We start with a nanobody that sits against a bacterial toxin of the PemK/MazF family, part of a type II toxin-antitoxin system, using CDR1, CDR3 and one face of its framework. All the structures and binding effects here come from computation, not measurement.

The target is: MTATKPTQYRKGDVVLVSFPYTTDEGQTQTKRRPAVIISNDYNNARLDDVLLVPLTSNITRARREQTQVEVAMNSPEGQLGGLRLDSVIDCTVIATIPKTLLVNKIGEFPQEVMERIDQCLMIAMSIGRPVRAATDPDPEAGPAEEEDEPLEKRGGLKRSGTA

The starting nanobody is: QVQLQESGGGLVQPGGSLRLSCAASGFTVSKNNMYWVRQAPEKGLEWVSTINGKDGKTYYKDSVKGRFTVSRDNAKNTLYLQMNSLKPEDAAQYYCAANVDEDGLPHLYRGQGTQVTVSS

Numbering is sequential along each chain, rather than by an antibody scheme. The binder's Asn33, Tyr35, Val37 and Trp47 gather around a target helix bearing Pro76, Gln79 and Leu80. CDR3 follows the target strand from Asn104 to Glu108, making backbone hydrogen bonds, while the binder's Gly44 and Leu45 hold target Gln111. Salt bridges join the binder's Lys61, Asp101 and Arg110 to the target's Glu112, Arg84 and Glu108, respectively. We compare each variant with the best design so far, called the parent sequence.

We begin in CDR3 with D101G, which gives a large predicted loss of binding. The binder's Asp101 pairs with target Arg84, and with glycine there the nanobody cannot be placed with confidence. Glycine removes the charge and also loosens the backbone, so we cannot conclude that the salt bridge itself is essential.

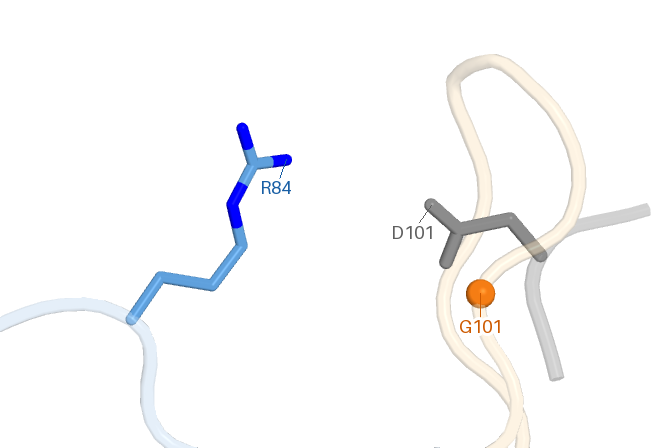
D101G is shown beside target Arg84, with the old side chain in gray, the new one in orange and the target in blue. Only one of the repeated predictions is pictured each time, with dashes for its possible hydrogen bonds; the text follows the consensus of the predictions, so the two can differ.

Further along the loop, L105W is predicted to impair binding severely. The binder's Leu105 rests against target Arg32, whereas the tryptophan variant finds no reliable binding position. Both side chains are hydrophobic, so the likely difficulty is fitting a broad, rigid indole into the space a leucine occupies.

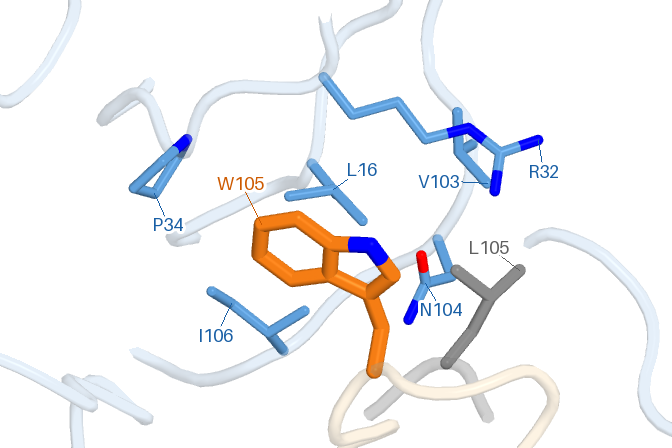
L105W is laid onto the parent's pose, among target Leu16, Arg32, Pro34, Val103, Asn104 and Ile106.

The combination Y35F+D101P+H107L+L108D is a far poorer predicted binder. It removes the hydroxyl that bonds to target Gln79, the charge facing Arg84 and the ring lying against Asn104, and it puts a carboxylate where leucine covers the target strand. No dependable arrangement of the complex emerges, and we cannot assign the loss to any single edit.

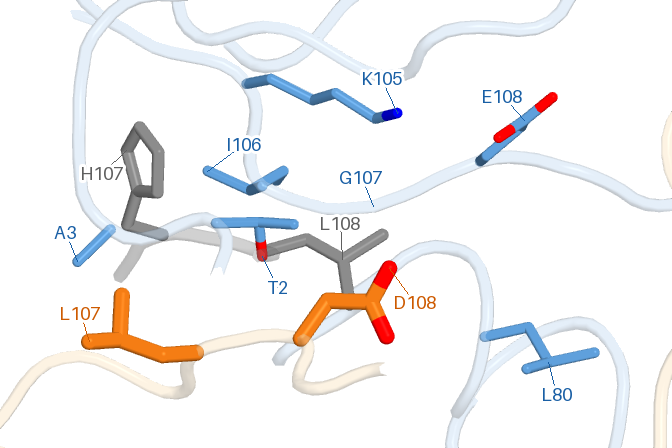
L108D and H107L appear with target Thr2, Ala3, Leu80 and Lys105 through Glu108.

With D103E, we get a predicted gain. The side chain keeps its charge and grows by one methylene, but neither aspartate nor glutamate makes lasting contact with the target, so the contacts do not explain the result. D103E is carried forward into the parent sequence.

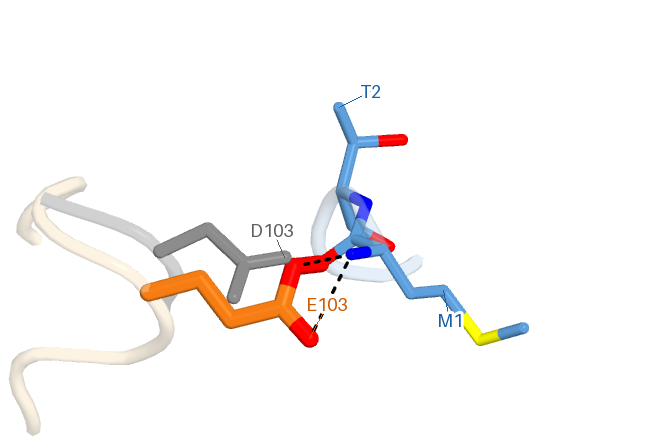
D103E is shown with target Met1 and Thr2.

Next, L105I is predicted to diminish binding sharply. In this parent, the binder's Leu105 only grazes target Leu16, Arg32, Val103 and Asn104, and isoleucine grazes all of those except Val103. That is little change for so large an effect. Taken with the tryptophan result, it suggests that leucine's particular shape matters, perhaps because branching next to the backbone alters the loop.

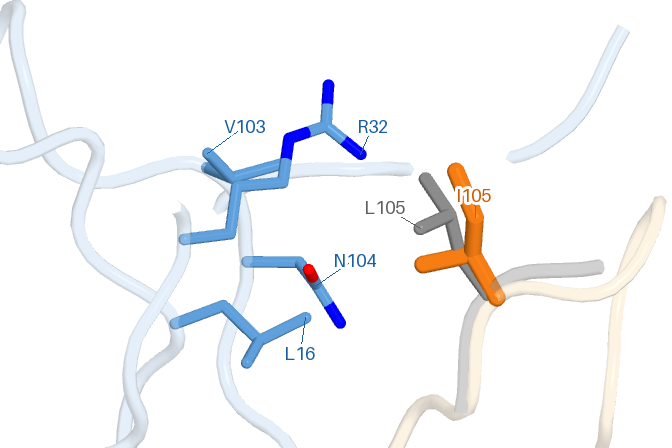
L105I is drawn among target Leu16, Arg32, Val103 and Asn104.

Over in CDR1, Y35Q is predicted to destabilize the complex greatly. The binder's Tyr35 lies against target Gln79 and Leu80 and forms a hydrogen bond to the Gln79 backbone. With glutamine, the nanobody's placement becomes uncertain. An amide can form hydrogen bonds, but it probably cannot replace the reach and flat surface of the ring.

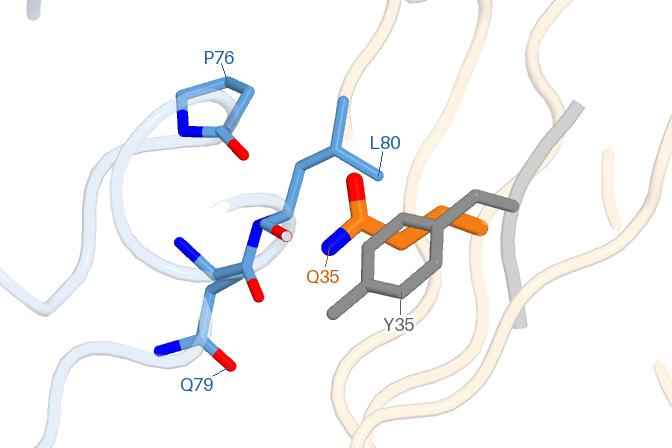
Y35Q is shown with target Pro76, Gln79 and Leu80.

Back in CDR3, N99H is predicted to improve binding. The binder's Asn99 only brushes target Gln79, Gly82 and Ile106. Histidine settles against Leu80 and hydrogen-bonds to the Ile106 backbone, linking the target's helix and strand. That link apparently outweighs a lost contact between the binder's Pro106 and target Arg84. The parent sequence now carries N99H+D103E.

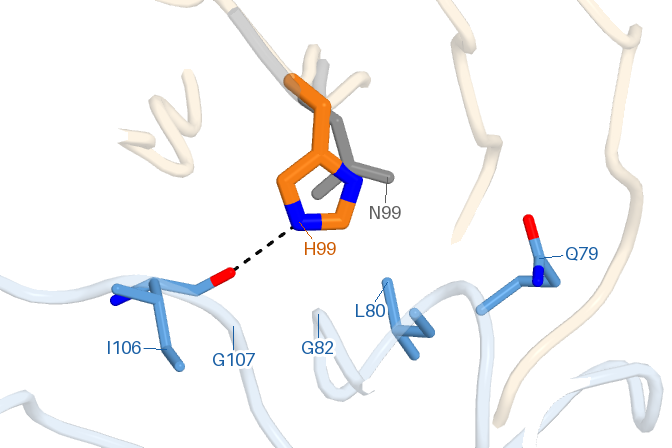
N99H appears with target Gln79, Leu80, Gly82, Ile106 and Gly107.

The variant N33D+H99N+E103D+H107Y brings a large predicted loss. On the binder, Asp33 lacks asparagine's hydrogen bond to target Gln79, and Asn99 bonds to the Gln79 backbone instead of bridging Leu80 and Ile106. The binder's Tyr107 keeps contact with target Asn104 and also reaches Lys5. Reversing both earlier gains plausibly contributes, although the four effects cannot be separated.

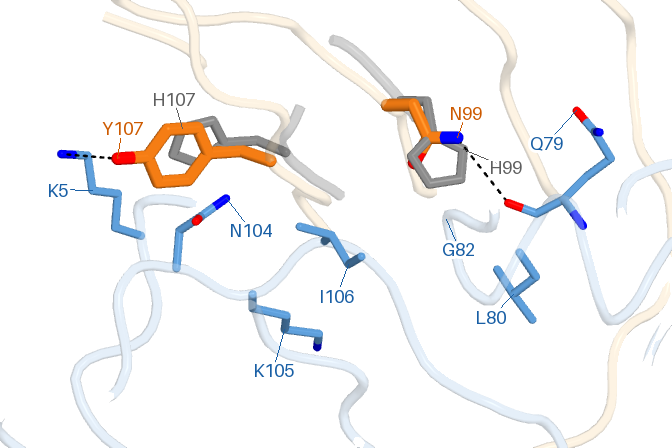
H107Y and H99N are shown with target residues including Lys5, Gln79, Leu80, Asn104 and Ile106.

Now take L108F, which leaves predicted binding about the same. The binder's Leu108 lies over target Lys105, Gly107 and Glu108, with a hydrogen bond between its backbone and that of Lys105. Phenylalanine keeps all this and extends to Leu80 and Ile106, while the binder's His107 picks up target Ala3. The ring fits, but additional contacts need not mean an advantage, and the parent sequence is unchanged.

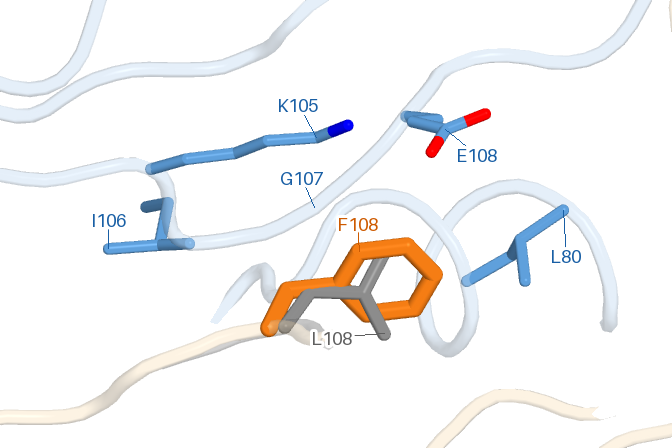
L108F is drawn with target Leu80 and Lys105 through Glu108.

Y35M makes a much poorer predicted binder. Methionine still touches target Leu80 but loses tyrosine's packing and hydrogen bond with Gln79. Nearby, the binder's His99 leaves Leu80 and gains a bond to the Gln79 backbone. New contacts from the binder's Pro106 and Leu108 to target Leu16 and Ile106 do not compensate. Tyrosine may therefore both cover the helix and help position its neighbour.

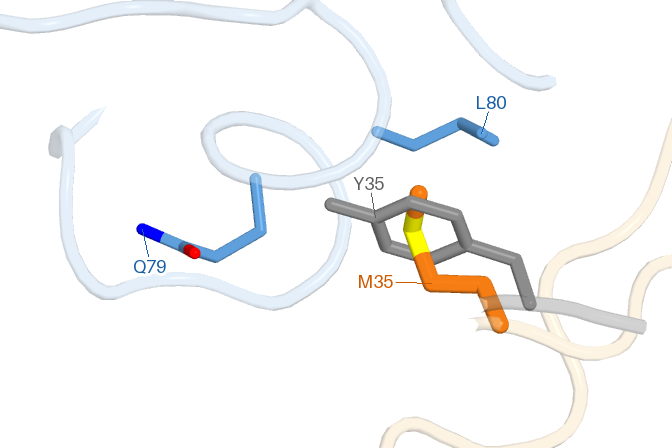
Y35M is shown beside target Gln79 and Leu80.

Together, D101Y+P106S+H107N+L108F are predicted to boost binding. The binder's Tyr101 gives up the salt bridge and only skims target Arg84, so that charge pair is dispensable in this setting. Its Ser106 keeps a backbone hydrogen bond to target Asn104 but loses proline's contact with Ile106. Its Asn107 replaces packing against Asn104 with a hydrogen bond, and its Phe108 again spreads across target Leu80 and the strand. Since L108F alone is neutral, the gain seems to need at least one of the other edits, though we cannot say which. All four join the parent sequence.

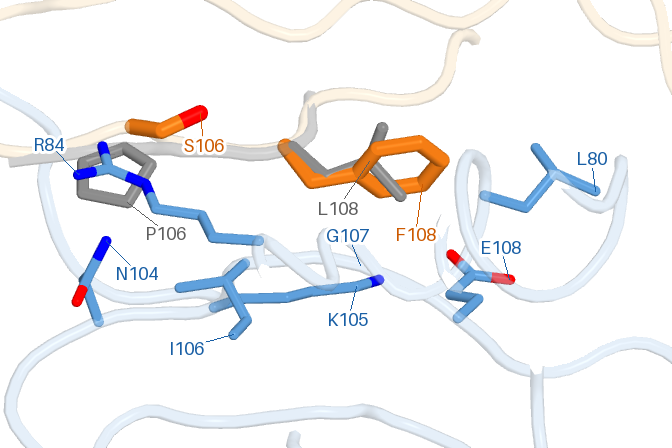
L108F and P106S appear with target Leu80, Arg84 and Asn104 through Glu108.

From this parent, F108E is predicted to impair binding heavily. The ring spanning target Leu80 and the strand is gone, and the model no longer settles on a trustworthy complex. A carboxylate is probably costly to bury here, especially beside the target's own Glu108.

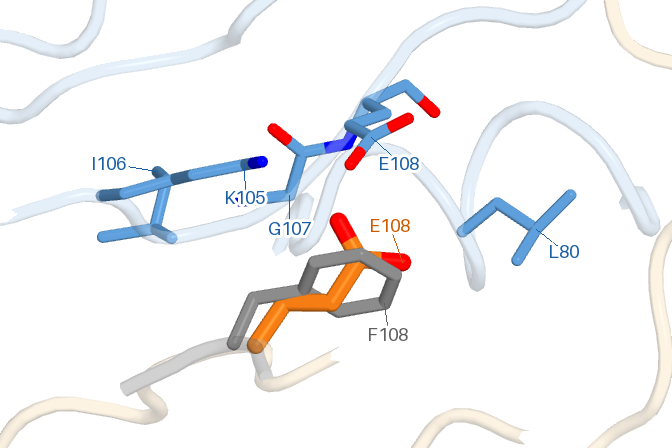
F108E is overlaid on the parent's pose, with target Leu80 and Lys105 through Glu108.

One position earlier, N107F gives a predicted loss. The binder's Asn107 hydrogen-bonds to target Asn104, while phenylalanine simply leans against Asn104 and Ala3. The inference is that a polar partner serves this target amide better than extra nonpolar surface does.

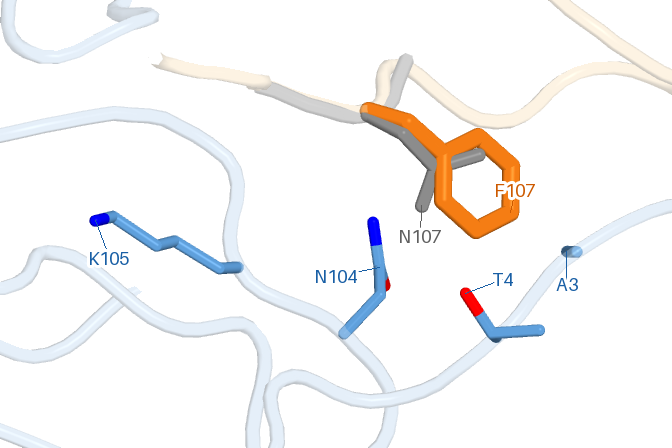
N107F is shown with target Ala3, Thr4, Asn104 and Lys105.

H99L is predicted to destabilize the complex substantially. Leucine touches target Ile106, but its side chain cannot form histidine's hydrogen bond to that backbone, and the Leu80 contact disappears too. The binder's Leu105 gains contact with target Val103 without making up the difference. Hydrophobic bulk alone seems insufficient at binder position 99.

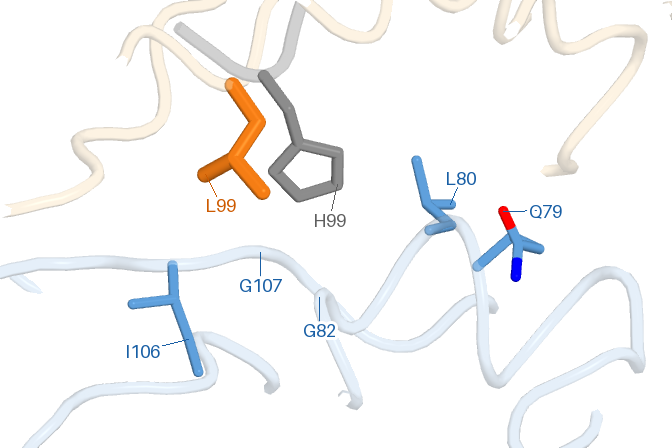
H99L is drawn among target Gln79, Leu80, Gly82, Ile106 and Gly107.

For E102I+L105K+N107E+F108Q, the predicted loss is large. The binder's Glu102 has no persistent partner, but its Leu105 and Asn107 both engage target Asn104, and its Phe108 covers the strand. With those three made charged or polar, no convincing binding position remains. Losing the hydrophobic side chains is a plausible cause, though no edit is isolated.

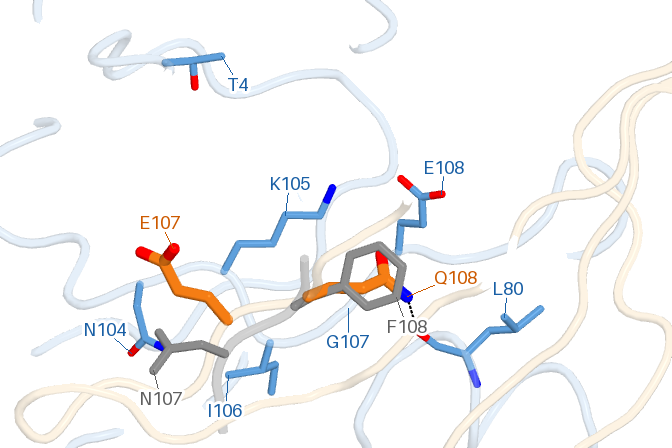
F108Q and N107E appear with target Thr4, Leu80 and Asn104 through Glu108.

The H99Y variant is a far poorer predicted binder. Tyrosine keeps a hydrogen bond to the target's Ile106 backbone and adds others to the backbones of Gln79, Leu80 and Gly82. However, histidine's packing against Leu80 is lost, the nanobody shifts, and its Arg110 no longer lies against target Glu108. The larger ring appears to make its bonds at the expense of the overall fit.

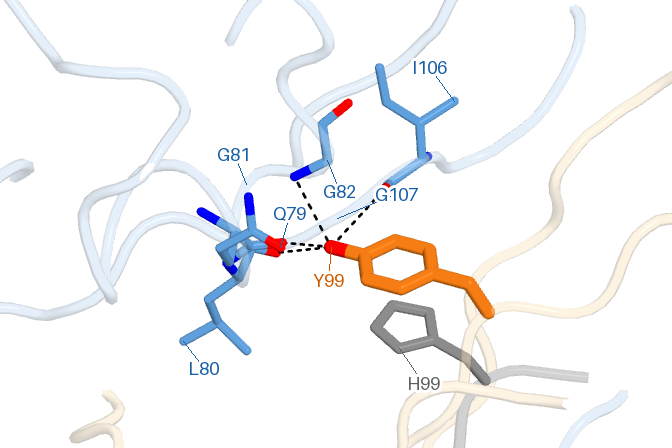
H99Y is shown with target Gln79 through Gly82, Ile106 and Gly107.

E102H makes essentially no difference to predicted binding. Neither side chain holds on to the target, which is consistent with a tolerant position. The binder's Asn107 gains some packing against target Asn104, but the edit is not carried forward.

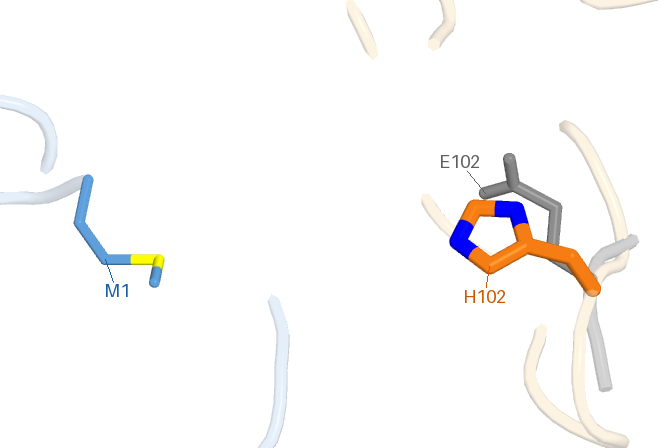
E102H is drawn with target Met1.

F108T is predicted to diminish binding greatly. Threonine is small, polar and branched next to the backbone, and it presumably cannot cover target Leu80 and the strand as phenylalanine does. The nanobody cannot be reliably positioned, so even an uncharged replacement can be costly here.

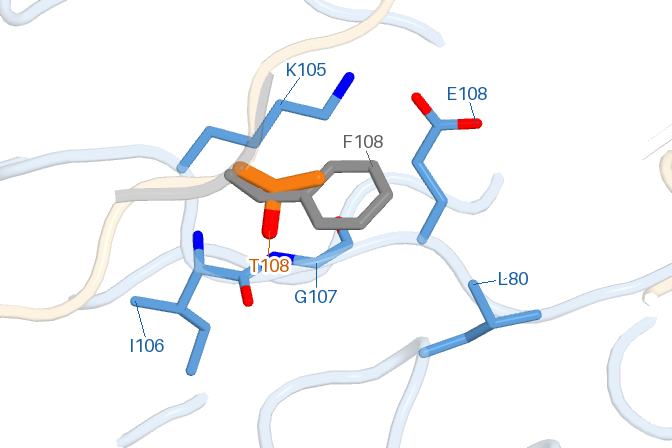
F108T is superimposed on the parent's pose, with target Leu80 and Lys105 through Glu108.

The best design overall thus carries N99H+D101Y+D103E+P106S+H107N+L108F. It is a far better predicted binder than the starting nanobody, and its interface is modelled with confidence.

Its sequence is: QVQLQESGGGLVQPGGSLRLSCAASGFTVSKNNMYWVRQAPEKGLEWVSTINGKDGKTYYKDSVKGRFTVSRDNAKNTLYLQMNSLKPEDAAQYYCAAHVYEEGLSNFYRGQGTQVTVSS

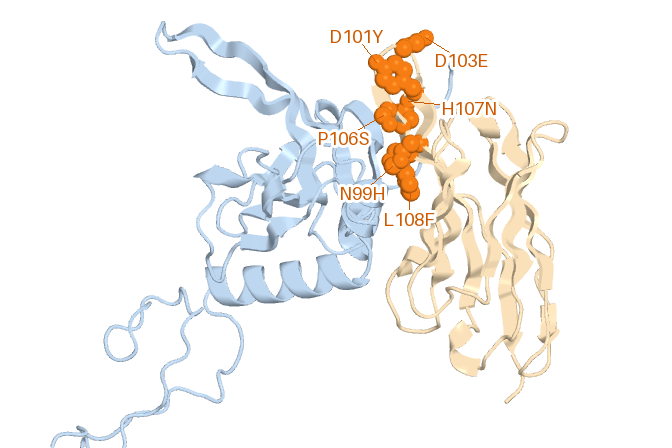
The whole final complex is shown with the target in pale blue, the binder in pale orange and the side chains that differ from the start as orange spheres.

So what does this target want? The predictions favor a binder that holds both the helix around target Gln79 and Leu80 and the strand from Asn104 to Glu108. On the binder, that means tyrosine at 35 against the helix, histidine at 99 to bridge helix and strand, and a sizeable hydrophobic residue, phenylalanine or leucine, at 108. Leucine is favored at 105, and hydrogen-bonding asparagine is preferred to phenylalanine at 107. The backbones of binder residues 106 and 108 fasten the loop to the strand. The framework contributes through Val37, Gly44, Leu45, Trp47 and Arg110, although no variant tests these positions.

There appears to be some freedom at binder position 102, glutamate is favored at 103 for no evident reason, and the salt bridge from 101 can be given up in a suitable loop. The predictions argue against glycine at 101, glutamine or methionine at 35, leucine or tyrosine at 99, a bulkier or differently branched residue at 105, and polar or charged side chains at 108. They favor side chains that fit the existing arrangement over those that simply make more contacts.